# Fitting a Nanobody Loop to a Mixed Greasy and Basic Surface

## The site and its chemistry

Some protein surfaces ask a binder to do two things at once. This one sets greasy side chains beside several positively charged ones, and along its middle runs a strand whose backbone can pair with a partner's loop. A binder has to cover the greasy parts, respect the charges and keep the backbone pairing. The target is a DUF2493 domain-containing protein from Bacillota, and the sequence shown may be one domain of it. The binder is a nanobody. Its structures and its rankings alike came from computation; nothing here was measured.

Target sequence: MQVVIVGSRDSRELTVDDLIQMIPLNCTRLISGGAEGVDQLARQAAETLGIPLTEYLPDYETYGRRAPLVRNSQIIAEADLVLAFWDMSSHGTAHTITECIRRRIPVKVIDLKQLHS

Starting nanobody sequence: QVQLVESGGGLVQAGGSLRLSCAASGRTFSLGAMGWFRQAQGKEREFVATIILSGGSTYYTNSVKGRFTISRDDATNTVYLQMNSLKPEDTAIYYCAADNAKVFIVANSPNVIDYWGQGTQVTVSS

Structure prediction before any mutation:
């Protein structure tokens, strides 16, 4: 199963161990945007689990300021499951969740503010 | 393993109320969230509501906000869905769901949820 990790840049509440516990045991590849925050934790999780990571960087030359949104719309098409770590305020993560619902892509949304409460 | 048992479904007239219950048993200490999904005839199973078990935060799909309330009884590992101002379009099989993660929205595949109940029928007549 291919698992896409998306999330808000402010992920200081999320640890690599928290992320690993949410990844299905049959995961064969992690996919992320290669940014800071949750994407950085996805890289560490892939290393720890010994599974491939595919990173999709934004194409700013083609899409300008929309590049991160376009990138996120492209990578969720690769997903068997999307794990969305949302701080309840990030517009980019909210847009990605909405795209998952509209395009009928499986998504679990985790509230970053509730991880350790 | 966790087992979920729903109760409280039935037939009700539009504008009426029902309260669904879901009792969780087994290895419940690992659960992060519990919630409700529903499936109308000919449609896919859809998210209705969730409660995060550690903090009690609640989340609802837009079509039920203000009418449905999810709650829990800390002492009995039971989650409730109070359904008020029921409409014919609320007619569905209602499924209790639980996940080990603190997940507040799950969409587009019930196969990614850790535990399911058997479902209880809610029928709202006009």
């Amino acid at each position: 199963m291919q698992v896409v990790i998306v999330g808000s840049r402010d992920s200081r509440e999320l640890t690599v161990d928290d992320l690993i516990q949410m990844i299905p045991l049959n995961c064969t590849r992690l996919i992320s945007g290669g940014a800071e925050g949750v994407d950085q934790l996805a890289r560490q999780a892939a290393e720890t689990l010994g599974i491939p990571l595919t990173e999709y960087l934004p194409d700013y030359e083609t899409y300008g300021r929309r590049a991160p949104l376009v990138r996120n719309s492209q990578i969720i098409a690769e997903a068997d499951l999307v794990l969305a770590f949302w701080d309840m305020s990030s517009h980019g993560t909210a847009h990605t969740i909405t795209e998952c619902i509209r395009r009928r892509i499986p998504v679990k949304v985790i509230d970053l503010k509730q991880l350790h409460s | 393993q966790v087992q979920l048992v729903e109760s409280g479904g039935g037939l009700v007239q539009a504008g009426g109320s029902l309260r669904l219950s879901c009792a969780a048993s087994g290895r419940t200490f690992s659960l992060g969230a519990m919630g409700w999904f529903r499936q109308a005839q000919g449609k896919e199973r859809e998210f209705v509501a969730t409660i995060i078990l550690s903090g009690g935060s609640t989340y609802y799909t837009n079509s039920v906000k203000g009418r449905f309330t999810i709650s829990r009884d800390d002492a009995t590992n039971t989650v409730y869905l109070q359904m008020n101002s029921l409409k014919p379009e609320d007619t569905a099989i209602y499924y209790c769901a639980a996940d080990n993660a603190k997940v507040f929205i799950v969409a587009n595949s019930p196969n990614v949820i850790d535990y399911w109940g058997q479902g209880t029928q809610v029928t709202v007549s006009s």

Residues are numbered sequentially along each chain, not by an antibody scheme.

In the starting model, the binder's CDR3 lay along the target strand containing V107, K108 and V109. F104 packed on the target's W86, M88, V109 and D111 and paired backbone to backbone with V109, while A107 paired in the same way with V107. Binder residue D99 formed a salt bridge with the target's K108. From CDR2, Y59 hydrogen-bonded to D111. This design was the first baseline.

## CDR3 along the target strand

The first variant combined F104V, I105Y and N108E in the middle of CDR3. It was a poorer predicted binder, so the baseline stayed. F104 had supplied the broad packing described above, I105 had only grazed V107 and K108, and the side chain of N108 had hydrogen-bonded to the backbone of C100 and I105 while packing on R104. The model gave no trustworthy placement for the replacements. E108 may have contributed by putting a charge where a neutral amide had bonded, but the three mutations cannot be separated.

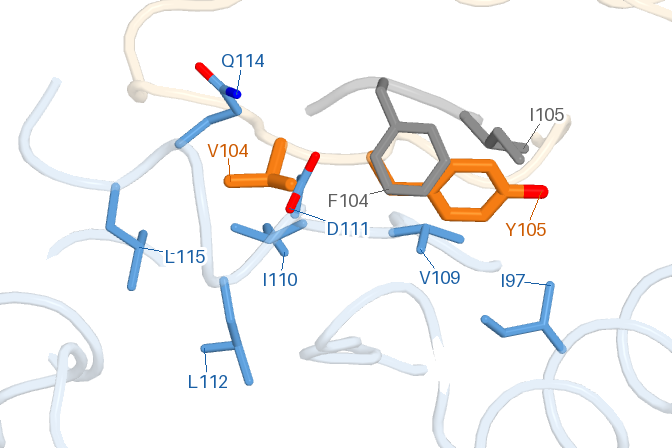
F104V and I105Y laid onto the baseline pose, with old side chains gray, new ones orange and target residues, including V109, I110 and D111, blue. Each close-up shows one of several predicted models, with close polar atoms joined by dashes; the description keeps to bonds found in a majority of the models.

The variant K102L changed one residue near the start of CDR3. The modelled interface deteriorated, and the baseline was kept. K102 had hydrogen-bonded through its side chain to the backbone of Q114 and L115, and had packed on L115. L102 could not be placed reliably. Leucine is greasy but cannot form such hydrogen bonds, which probably counted against it.

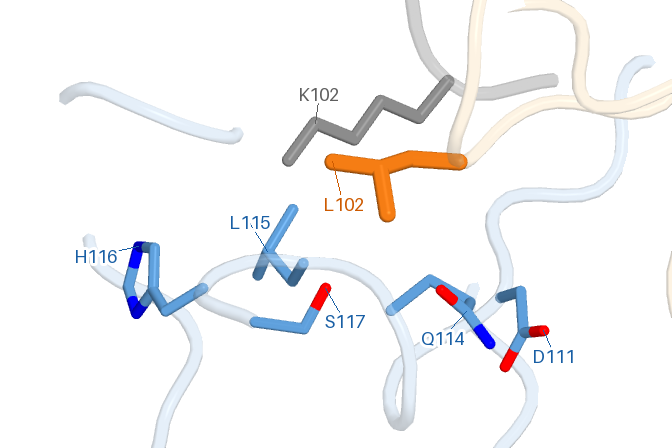
K102L near the target's Q114 and L115.

The variant I105D was predicted to destabilize the complex, and was not carried forward. I105 had made only slight contact with V107 and K108, and D105 had no dependable position in the model. An acidic residue might have been expected to suit K108, but the cost of placing a charge near greasy V107 may have outweighed that.

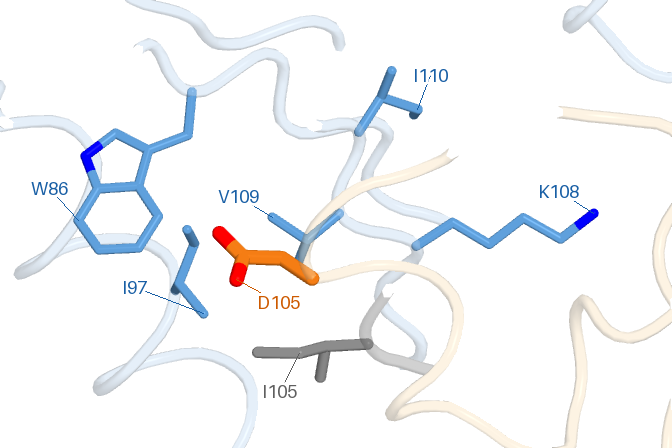
I105D laid onto the baseline pose, near the target's K108 and V109.

The variant N108R, further along the loop, was a poorer predicted binder, leaving the baseline as it was. N108 had bonded to the backbone of C100 and I105 and packed on R104. The model did not settle on a position for R108. Repulsion between this arginine and the target's own R104 is a likely cause.

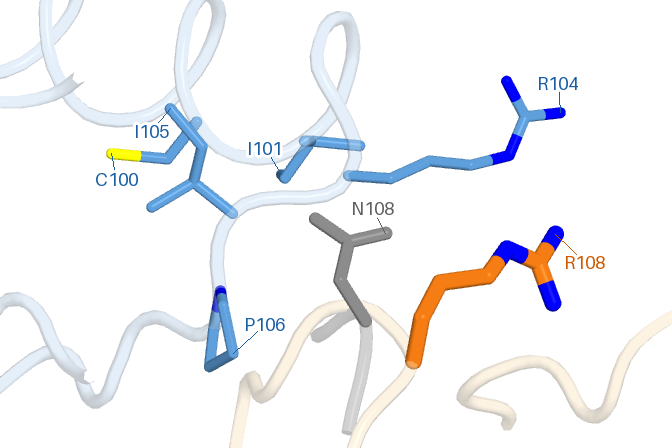
N108R beside the target's R104, I105 and P106.

## CDR2 and the far end of CDR3

The next variant paired Y59F in CDR2 with V112F near the end of CDR3. It was a better predicted binder and became the new baseline. Y59 had hydrogen-bonded to D111; F59 instead packed on W86, I97 and I101. V112 had packed on L81, with its backbone hydrogen-bonded to K108; F112 packed on M1, L81 and K108. Elsewhere, I52 now packed on M88 and S54 reached D111 and Q114, while F104 lost W86 and M88. The added greasy contact probably helped, though the two mutations share the credit.

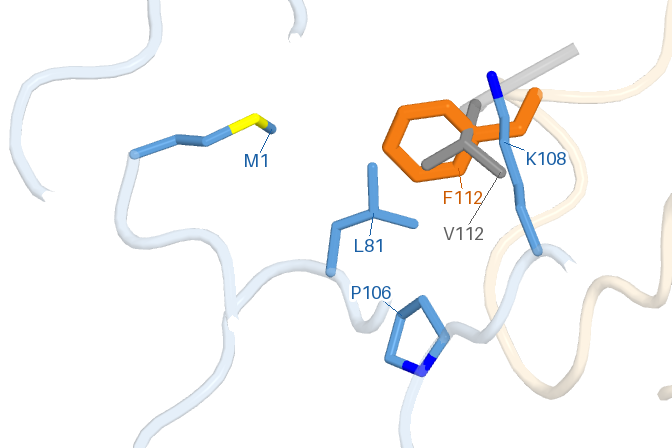
V112F beside the target's M1, L81 and K108.

## The middle of CDR3 and the CDR2 contact

The variant F104R, A107R and N108S placed two arginines in the middle of CDR3. It was predicted to destabilize the complex severely, and the baseline held. F104 had packed on K108 and paired with V109 through the backbone, A107 had packed on I101, and N108 on R104. None of the new residues had a credible placement. Adding two positive charges near K108 and R104 invites repulsion, although the variant does not show which mutation did the harm.

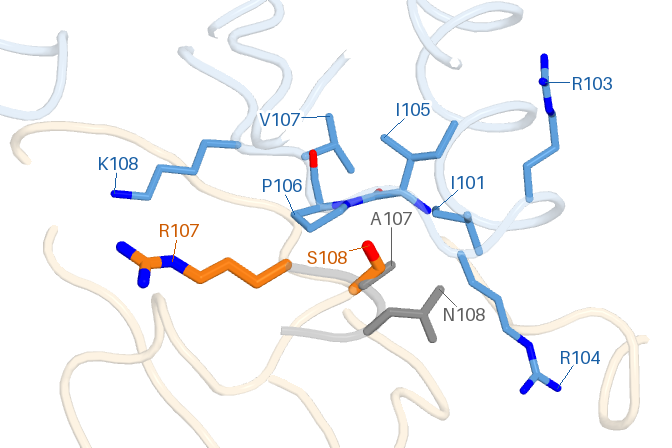
A107R and N108S laid onto the baseline pose, near the target's I101, R104 and K108.

The variant F59V altered CDR2 alone. The modelled interface deteriorated greatly, so F59 remained in the baseline. F59 had packed on W86, I97 and I101, whereas V59 could not be positioned with confidence. Valine is also greasy, but it is smaller and has no ring, so it probably covered this patch poorly.

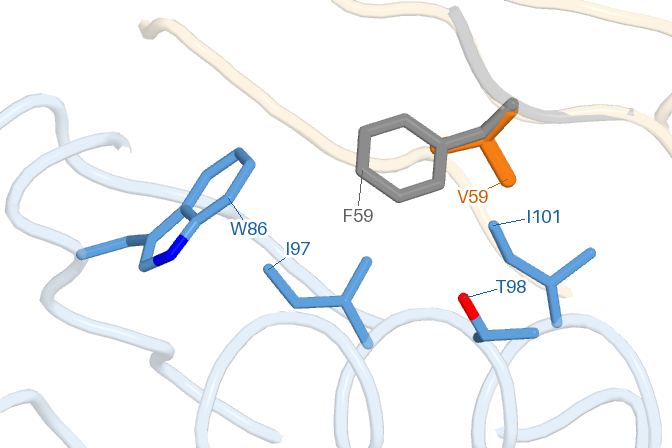
F59V laid onto the baseline pose, near the target's W86, I97 and I101.

The variant V103A, N108I and F112L spread its mutations across CDR3. It was about as good a predicted binder as the baseline, which was retained. V103 had packed on V109, I110 and D111, but A103 only brushed K108, V109 and I110. F112 had packed on M1, L81 and K108, and L112 held no lasting contact. In return, I108 packed on I105 and P106 as well as R104, the one residue N108 had touched in this baseline. Binder residue I105 also gained K108, while K102 lost its packing on Q114 and L115. The greasy contacts of I108 may have offset the losses.

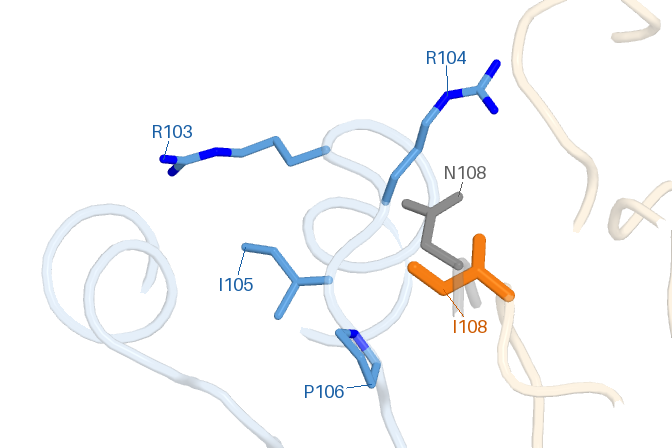
N108I beside the target's R104, I105 and P106.

## From CDR2 to the strand backbone

The variant S57Q, K102Q and F104L joined one CDR2 mutation to two in CDR3. The modelled interface improved, and all three mutations entered the baseline. S57 had lightly touched W86, and Q57 lightly touched M88. K102 had bonded to the backbone of Q114 and L115; Q102 kept the bond to L115, packed on M22 and L115, and paired backbone to backbone with D111. F104 had packed only on K108, whereas L104 packed on M88, V109, I110 and D111 and kept its backbone pairing with V109. I105 and A107 also gained backbone pairings, with V109 and V107. Leucine's greasy side chain plausibly suited M88, V109 and I110, but the gain belongs to the three mutations together.

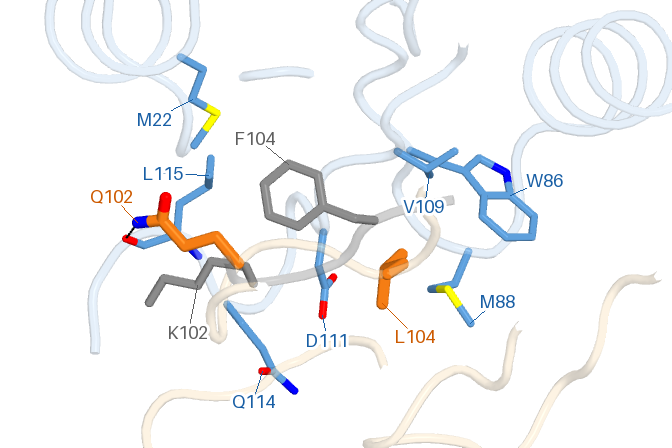
K102Q and F104L near the target's M88, V109, D111 and L115.

The variant I105T, A107S and N108G changed three residues along the strand. It was predicted to destabilize the complex, and was set aside. I105 had paired with V109 through the backbone and packed on it; T105 made only light contacts. S107 kept A107's packing on I101 and its pairing with V107. N108 had bonded to the backbone of C100 and I105, but G108 merely grazed P106. Glycine has no side chain with which to replace those bonds, a likely part of the loss. S54 regained D111 and Q114, which evidently did not compensate.

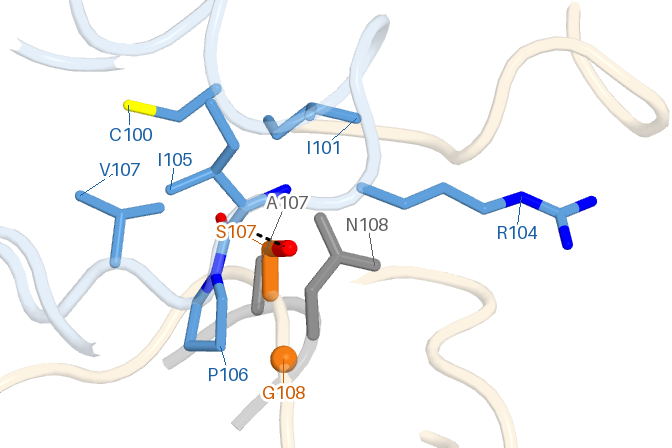
A107S and N108G near the target's I101, R104 and P106.

## Positions 59 and 112, and the loop between them

The variant F59I and F112L replaced both phenylalanines with aliphatic residues. It was a far poorer predicted binder, and the baseline stood. F59 had packed on I101, and F112 on M1, P24 and L81, with its backbone bonded to K108. Neither replacement was placed with any certainty. Both are greasy but lack a ring, which may be what these patches missed; the variant does not divide the blame.

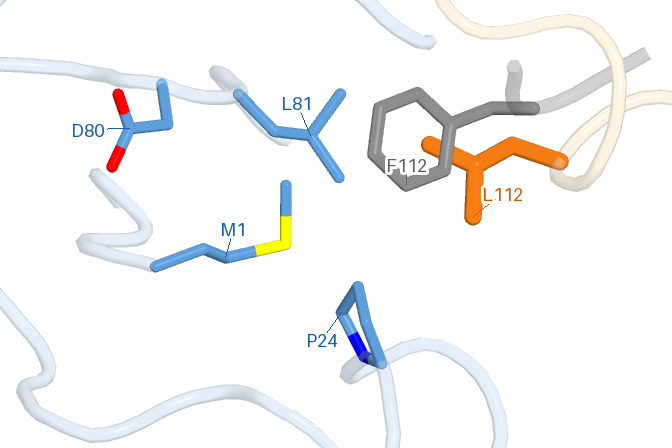
F112L near the target's M1, P24 and L81.

The variant F59Y and A107M was predicted to destabilize the complex severely, so neither mutation was kept. Y59 only skimmed M88 and D111, losing F59's packing on I101. M107 retained the packing on I101 and the pairing with V107. Contacts also disappeared elsewhere: I52 left M88, N62 left R102, and N108 lost its bond to C100. Tyrosine's polar hydroxyl may fit poorly beside I101, but the bulkier M107 could also have contributed.

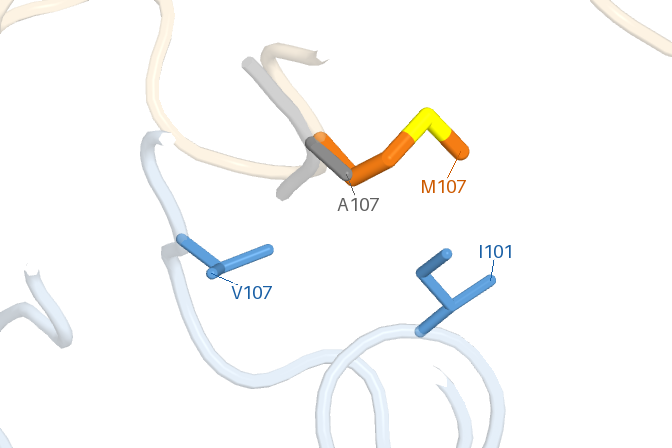
A107M near the target's I101 and V107.

The variant L104F, A107S and N108D again changed the middle of CDR3. The modelled interface deteriorated, and the baseline was unchanged. The binder's pose shifted. L104 had packed on M88, V109, I110 and D111, whereas F104 packed on I97, I101, V107 and V109 without the backbone pairing to V109. S107 moved to P106, and D108 held no lasting contact. Binder residues Q102 and I105 lost their backbone pairings too. Phenylalanine's greater size may have helped to displace the loop, though the other mutations could have done so.

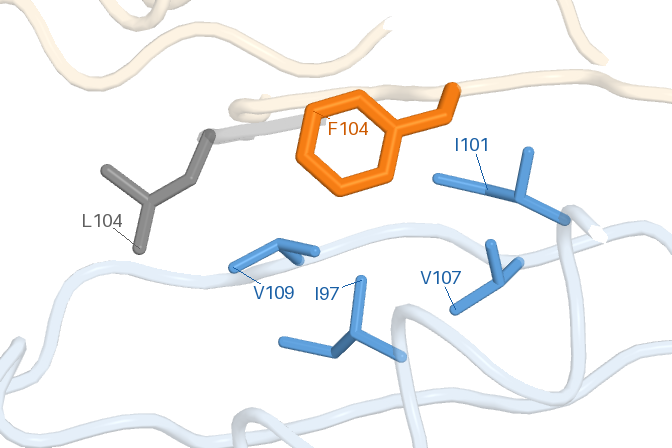
L104F with the old binder laid onto the new pose, near the target's I97, I101 and V109.

## The start of CDR3 and its strand contacts

The variant Q102K changed only position 102. It was a better predicted binder, and K102 joined the baseline. Q102 had packed on M22 and L115 and bonded to the backbone of L115. K102 packed on L115 alone, keeping the backbone pairing with D111, while L104 lost I110. The listed contacts therefore do not explain the improvement.

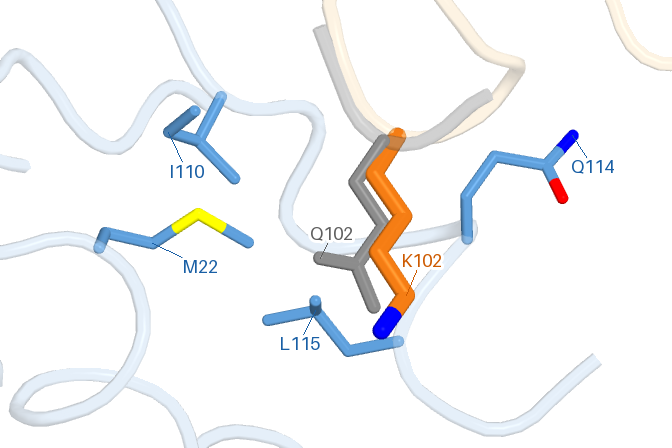
Q102K near the target's M22, Q114 and L115.

The variant I105T and A107S was a poorer predicted binder, and the baseline was retained. I105 had paired with V109 and packed on it; T105 packed on K108 instead. A107 had packed on I101 and paired with V107, which S107 barely reached. The salt bridge between D99 and K108 vanished, as did L104's packing on M88 and V109. Threonine and serine are more polar than the residues they replaced, a plausible drawback beside V109 and I101.

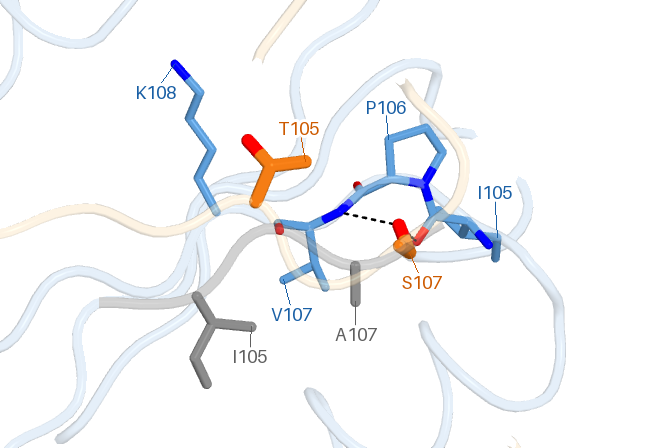
I105T and A107S with the old binder laid onto the new pose, near the target's V107 and K108.

The variant F112V changed the far end of CDR3 alone. It was predicted to destabilize the complex severely, and F112 stayed in the baseline. V112 kept the backbone bond to K108 and packed on that residue, but lost M1, P24 and L81. S109 also lost its bond to the backbone of V107. Valine's smaller side chain probably could not cover the same greasy patch.

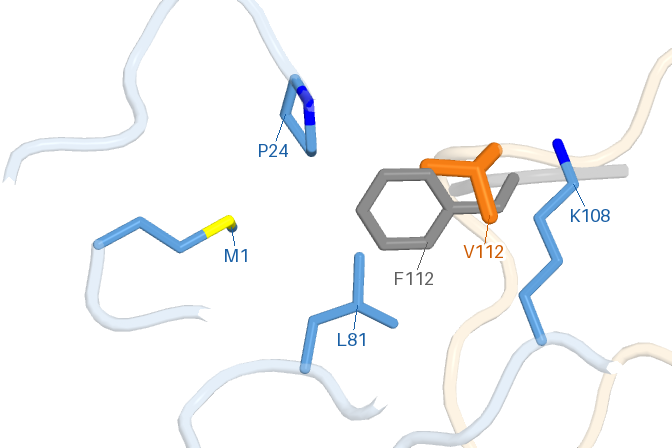
F112V near the target's M1, P24, L81 and K108.

## The resulting design

The overall best was the baseline containing Q57, F59, L104 and F112, with K102 as in the starting sequence. It was a far better predicted binder than the start, with moderate confidence in its modelled interface.

Final nanobody sequence: QVQLVESGGGLVQAGGSLRLSCAASGRTFSLGAMGWFRQAQGKEREFVATIILSGGQTFYTNSVKGRFTISRDDATNTVYLQMNSLKPEDTAIYYCAADNAKVLIVANSPNFIDYWGQGTQVTVSS

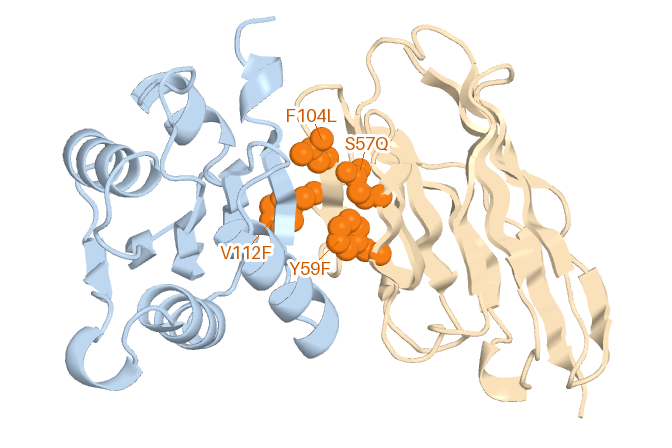
The whole final complex, with the target pale blue, the binder pale orange and the side chains that differ from the start shown as orange spheres.

## What this target wants from a binder

The predictions favor phenylalanine at binder positions 59 and 112. F59 covers I101, and F112 covers M1, P24 and L81. Valine was much worse at either position when tested alone. Isoleucine and tyrosine at 59 also fared badly, though in company. Leucine at 112 is less clear: one combination containing it matched its baseline, and another was far worse.

Along the strand, the predictions favor greasy residues that preserve the backbone pairing. Isoleucine suits position 105: aspartate failed alone, and threonine and tyrosine failed in combinations. Leucine at 104 looks promising against M88 and V109, but it arrived with other mutations and was never isolated. At 107, small alanine is the safest choice, since serine, methionine and arginine appeared only in losing combinations.

Position 102 favors lysine, which beat glutamine directly and, in the starting design, leucine. At 108, asparagine can bond to the backbone of C100 and I105. Arginine there was worse alone, while isoleucine was tolerated in one combination. The main things to avoid are extra positive charge beside R104 and K108, polar groups against the greasy patches, and smaller side chains in place of the two phenylalanines.